User: The target is a bacterial NADPH-dependent 7-cyano-7-deazaguanine reductase.

Target sequence: MLQFWPRSTRTITDRPRRSHSDMSTLETFPNPQPGRDYEIAIRCPEFTSVCPKTGLPDFGEIRITYVPDARCLELKSLKYYLIDFRNKGIFYEAVTNQILEDLVAACHPRRMTVVGDFSVRGGIATTVTATYPSAHPHRA

Starting minibinder sequence: GMRIKVFEDSVRVRFPSGLRAVFNRDRDGRWKLMFDEPLSQEEFDRNYREIMRELKRRYGVASVEELVRKVR

Expert: All structures and outcomes here are computed predictions, with no experimental check behind them.

User: What does Met34Leu do to the binder?

Expert: It is predicted to be harmless. Met34, on the fourth strand, rests against the target's Thr9 and Pro57. Leucine keeps only Pro57, which suggests the Thr9 contact is dispensable. The starting design remains the incumbent.

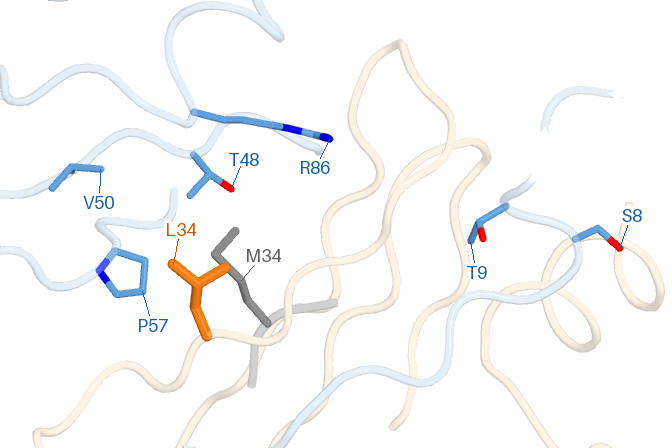
Met34Leu, with the old side chain in gray, the new one in orange, and target residues including Thr9 and Pro57 in blue. Dashes in these pictures mark polar contacts in a single prediction; a bond that most other predictions lack is treated as absent in the text.

User: And Glu8Ile?

Expert: This mutation is predicted to be harmful and is dropped. Glu8, in a loop, forms a salt bridge with the target's Lys79. The mutant has no reliable placement on the target, perhaps because isoleucine cannot pair with that charge.

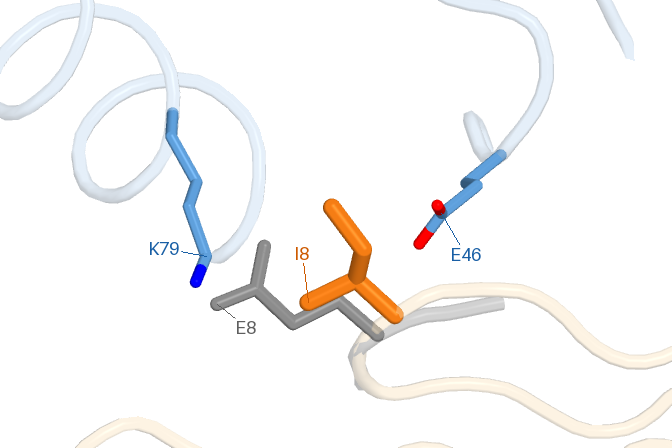
Glu8Ile near the target's Glu46 and Lys79.

User: What about Arg27His + Met34Leu?

Expert: The pair is predicted to be harmless, and the incumbent stays. Loop residue Arg27 touches the target's Met23 and forms a salt bridge with its Asp84; histidine retains a hydrogen bond to Asp84. Leu34 again meets only the target's Pro57. Elsewhere, backbone hydrogen bonds to the target's Ser8 and Arg10 disappear, while new bonds to its Glu46 and Gly60 may compensate.

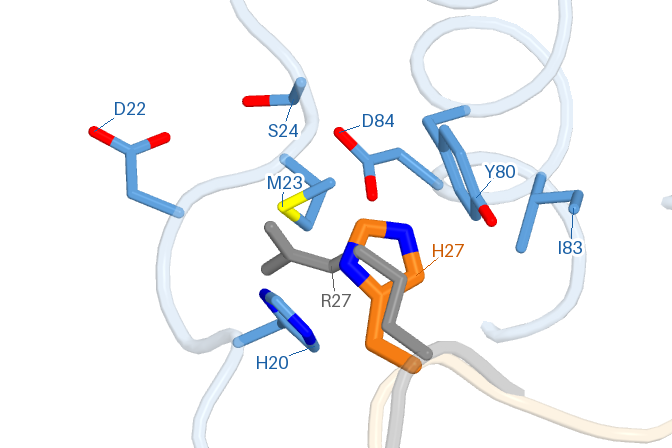
Arg27His beside the target's Met23, Tyr80 and Asp84.

User: How does Trp31Ser + Phe44Glu fare?

Expert: It is predicted to be harmful, so neither mutation is kept. Trp31, on the fourth strand, pairs its backbone with the target's Ile12 and lies against Ile12 and Thr13. Phe44, on the first helix, covers target residues Ser8 through Arg10. The mutant has no dependable pose. Losing aromatic packing is a plausible cause, but either mutation could be responsible.

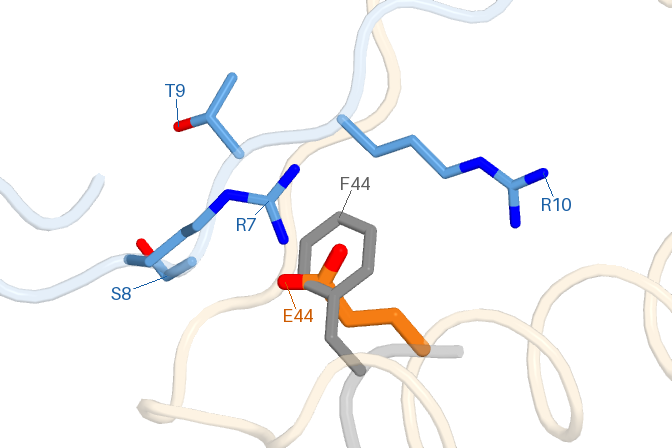
Phe44Glu alongside target residues Arg7 through Arg10.

User: What happens with Arg27Glu?

Expert: Reversing this charge is predicted to be harmful, and the incumbent stands. The salt bridge to the target's Asp84 gives way to an uncertain pose. Since histidine is tolerated, the likelier problem is repulsion between two acids rather than the loss of arginine.

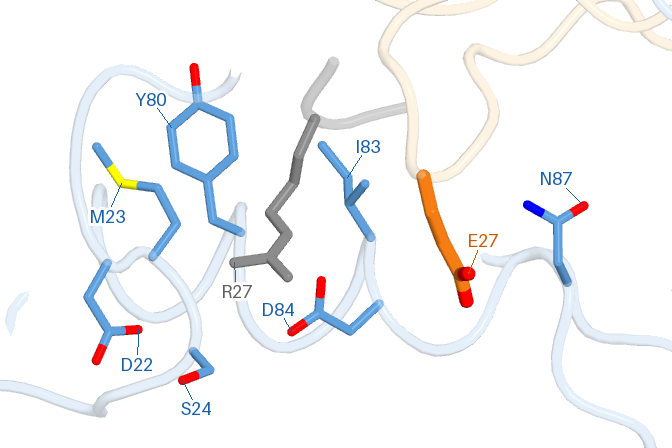
Arg27Glu laid onto the earlier design's pose, near the target's Met23 and Asp84.

User: And Asp28Ser + Phe44Tyr?

Expert: Together they are predicted to be harmful and are discarded. Loop residue Asp28 makes a backbone hydrogen bond with the target's Arg17, and Phe44 lies over its Ser8 through Arg10. The mutant cannot be placed with confidence. Serine might alter the loop, or tyrosine's hydroxyl might fit poorly; this pair cannot separate the two.

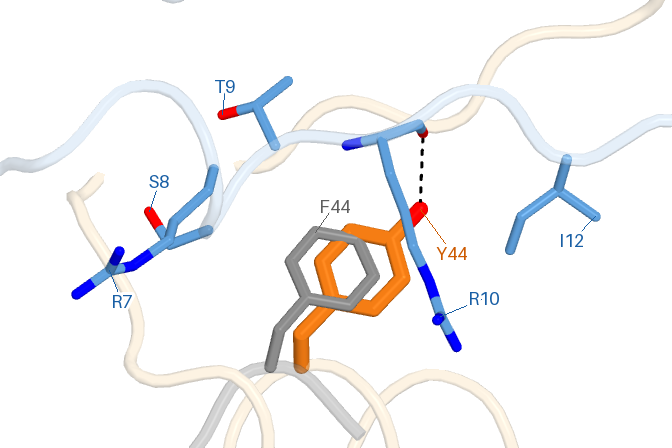
Phe44Tyr with the target's Ser8, Thr9, Arg10 and Ile12.

User: What does Arg30Asp do?

Expert: This swap is predicted to be harmless, leaving the incumbent in place. Arg30, on the fourth strand, leans on the target's Pro16, whereas aspartate finds no lasting partner. The position appears to contribute little.

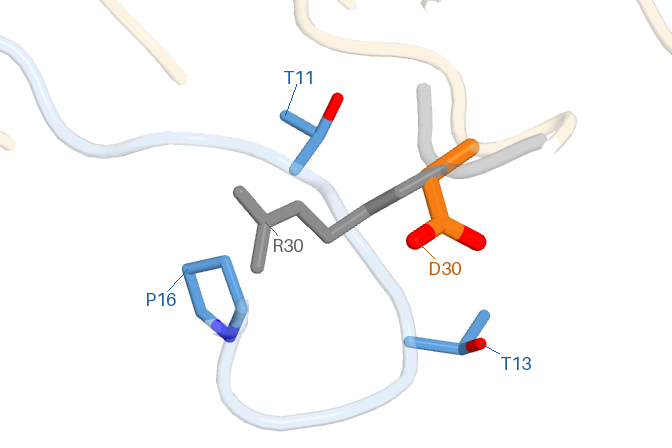
Arg30Asp near the target's Thr11, Thr13 and Pro16.

User: How about Asp26Phe?

Expert: It is predicted to be very helpful, and the mutant becomes the incumbent. Asp26, on the third strand, only grazes the target's Ile83, while phenylalanine packs against its Arg86 and Asn87. A broad ring can cover the flat ends of such side chains, which probably explains the gain. The binder's Ser10 also gains a hydrogen bond to the target's Glu46, and the binder's Arg27 reaches the target's Tyr80.

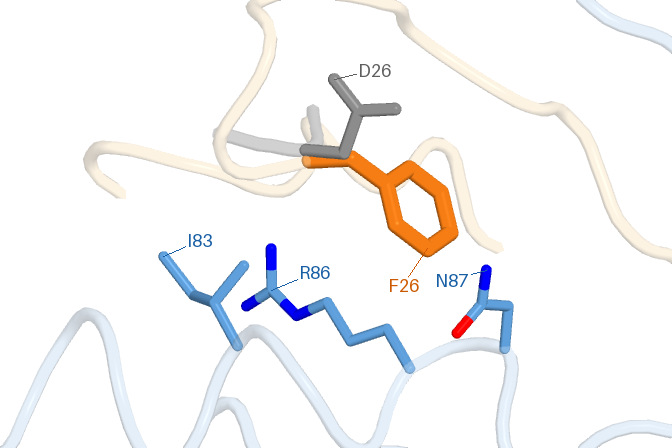
Asp26Phe beside the target's Ile83, Arg86 and Asn87.

User: What comes of Leu33Met?

Expert: Methionine here is predicted to be harmful and is not adopted. Leu33, on the fourth strand, pairs its backbone with the target's Arg10. Met33 merely brushes the target's Thr9, Arg10 and Ile12. The binder's Ser10 loses its bond to the target's Glu46, although the first helix gains contacts with the target's Arg7 and Arg10.

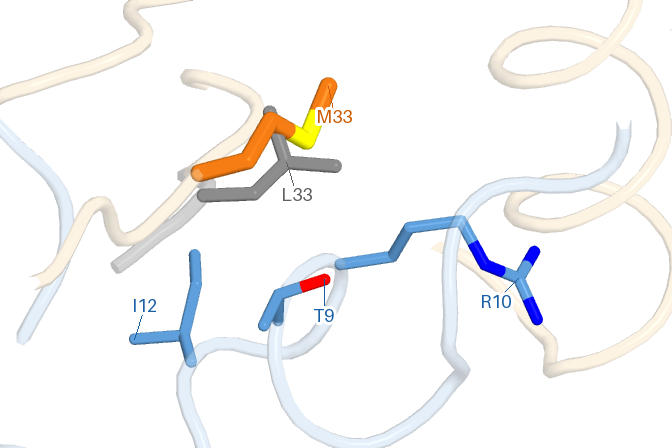
Leu33Met with the target's Thr9, Arg10 and Ile12.

User: And Asp28Val?

Expert: That is predicted to be severely harmful, so Asp28 stays. In the incumbent it has only glancing contact with the target's Pro16, Arg17, Arg18 and His20, yet the mutant has no trustworthy pose. Those contacts do not explain so large an effect. Aspartate may shape the loop or complement the nearby positive charges.

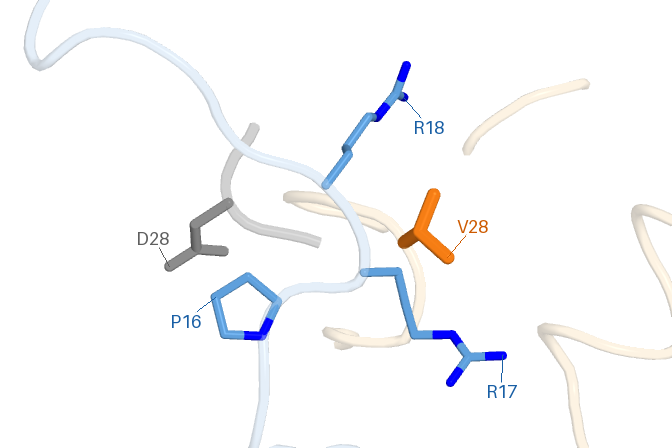
Asp28Val laid onto the earlier design's pose, near the target's Pro16, Arg17 and Arg18.

User: What about Asp9Ala + Arg27Leu?

Expert: The combination is predicted to be harmless and is not carried forward. Loop residue Asp9 forms a salt bridge with the target's Lys79 and touches its Ile83, but sits close to its like-charged Glu46. Alanine keeps only the backbone hydrogen bonds to the target's Glu46 and Arg86. Leu27 trades arginine's hydrogen bonds and salt bridge for packing against the target's His20, Tyr80, Ile83 and Asp84. Gains and losses may cancel.

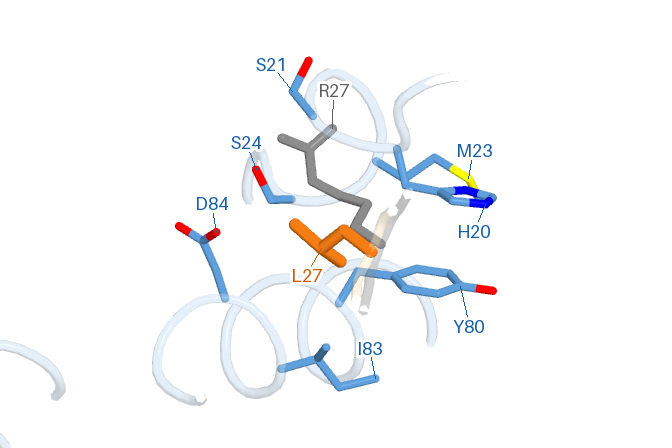
Arg27Leu among the target's His20, Tyr80, Ile83 and Asp84.

User: How does Arg25Gln do?

Expert: It is predicted to be harmful, and the incumbent holds. On the third strand, glutamine keeps the backbone hydrogen bond to the target's Arg86 and removes a like charge near its Arg18, so the local contacts do not explain the result. The cost may lie elsewhere: the binder's Asp9 and Ser10 lose hydrogen bonds to the target's Glu46.

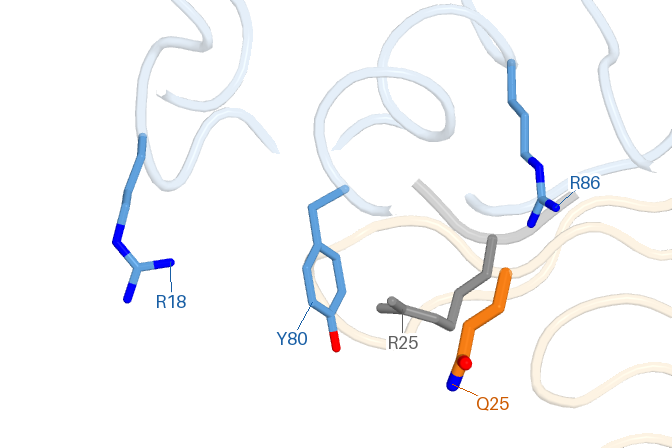
Arg25Gln with the target's Arg18, Tyr80 and Arg86.

User: And Leu33Ile?

Expert: Isoleucine is predicted to be harmless, and the incumbent is unchanged. Leucine's backbone bond to the target's Arg10 goes, with no persistent contact replacing it. Losing that bond therefore cannot by itself explain methionine's result; a branched side chain may simply support this strand better.

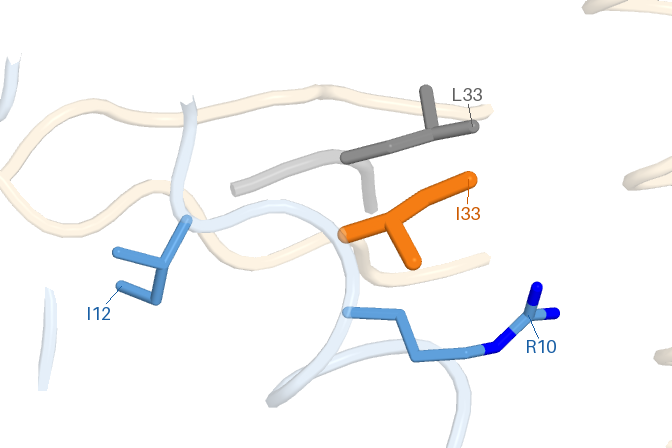
Leu33Ile near the target's Arg10 and Ile12.

User: What does Asp9Leu do?

Expert: This mutation is predicted to be helpful and joins Asp26Phe in the incumbent. Leucine keeps the backbone bonds to the target's Glu46 and Arg86, removes the acid beside Glu46, and packs on the target's Lys79 and Ile83 in place of the salt bridge. Alanine also removes the charge but lacks that packing, so nonpolar bulk probably matters, though its pairing with Arg27Leu clouds the comparison.

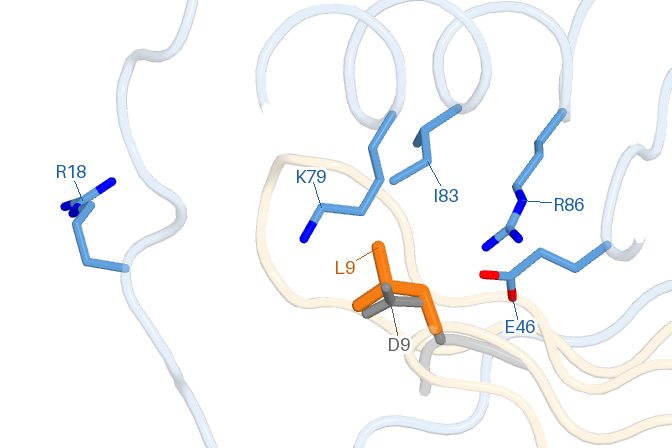
Asp9Leu among the target's Glu46, Lys79, Ile83 and Arg86.

User: What about Met34Gln?

Expert: It is predicted to be harmless, and the incumbent keeps methionine. Like leucine, glutamine holds the target's Pro57 and lets go of its Thr9, so this site seems to accept a polar side chain too.

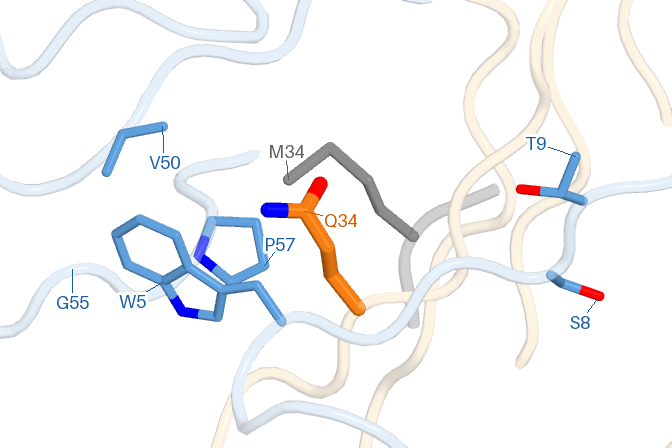
Met34Gln with the target's Thr9, Val50 and Pro57.

User: And Arg30Ser + Leu39Ile?

Expert: The pair is predicted to be helpful, and both mutations enter the incumbent. Arg30 skims the target's Thr11 and Thr13, and serine only Thr13. In a loop, Leu39 lightly touches the target's Pro6 and Arg7, and isoleucine adds Ser8. The binder's Asp36 gains a backbone bond to the target's Arg121. These small shifts offer no clear explanation, and neither mutation can take the credit alone.

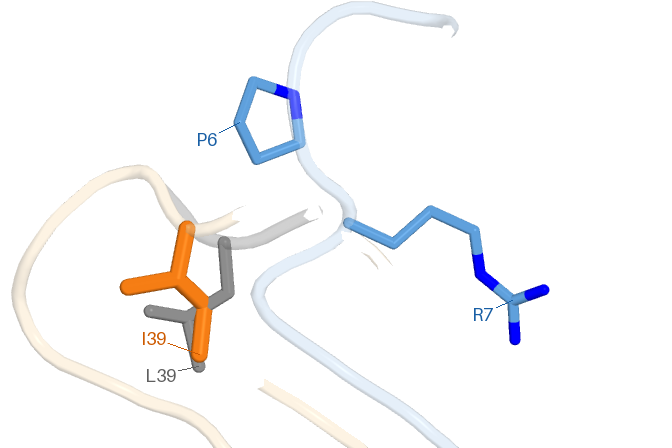
Leu39Ile beside the target's Pro6 and Arg7.

User: Which design is best overall, and what does this target want?

Expert: The best carries Asp9Leu + Asp26Phe + Arg30Ser + Leu39Ile. It is predicted to be far better than the start, with a confidently modelled interface.

Final sequence: GMRIKVFELSVRVRFPSGLRAVFNRFRDGSWKLMFDEPISQEEFDRNYREIMRELKRRYGVASVEELVRKVR

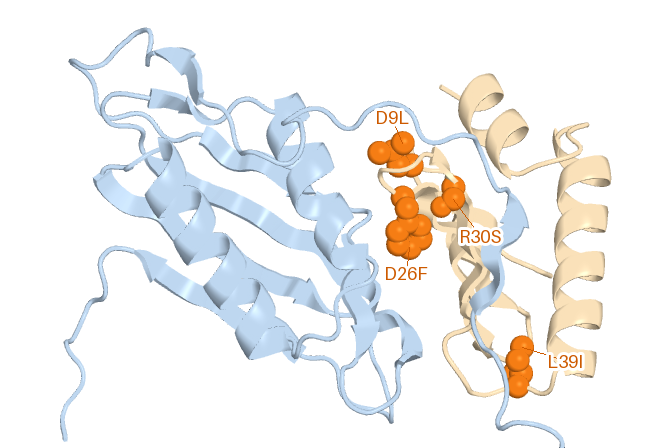
The whole final complex, with the target in pale blue, the binder in pale orange and the side chains that differ from the start as orange spheres.

The predictions favor an aromatic ring at binder position 26, against the target's Arg86 and Asn87, and leucine at position 9, against its Lys79 and Ile83. They also favor an acid at position 8 to pair with the target's Lys79. Binder residues 31, 33 and 35 pair their backbones with the target's Ile12, Arg10 and Ser8, and Phe44 covers the same stretch. Keeping Trp31 and Phe44 looks prudent, though neither is changed alone. The binder's Arg12, Arg20 and Val22 pack on the target's Phe59, with no alternatives tested.

Binder positions 30 and 34 appear permissive, and position 27 accepts arginine, histidine or leucine in the combinations tried. The predictions favor keeping Arg25, Asp28 and a branched nonpolar residue at 33, and avoiding an acid at 27, where the binder faces the target's Asp84.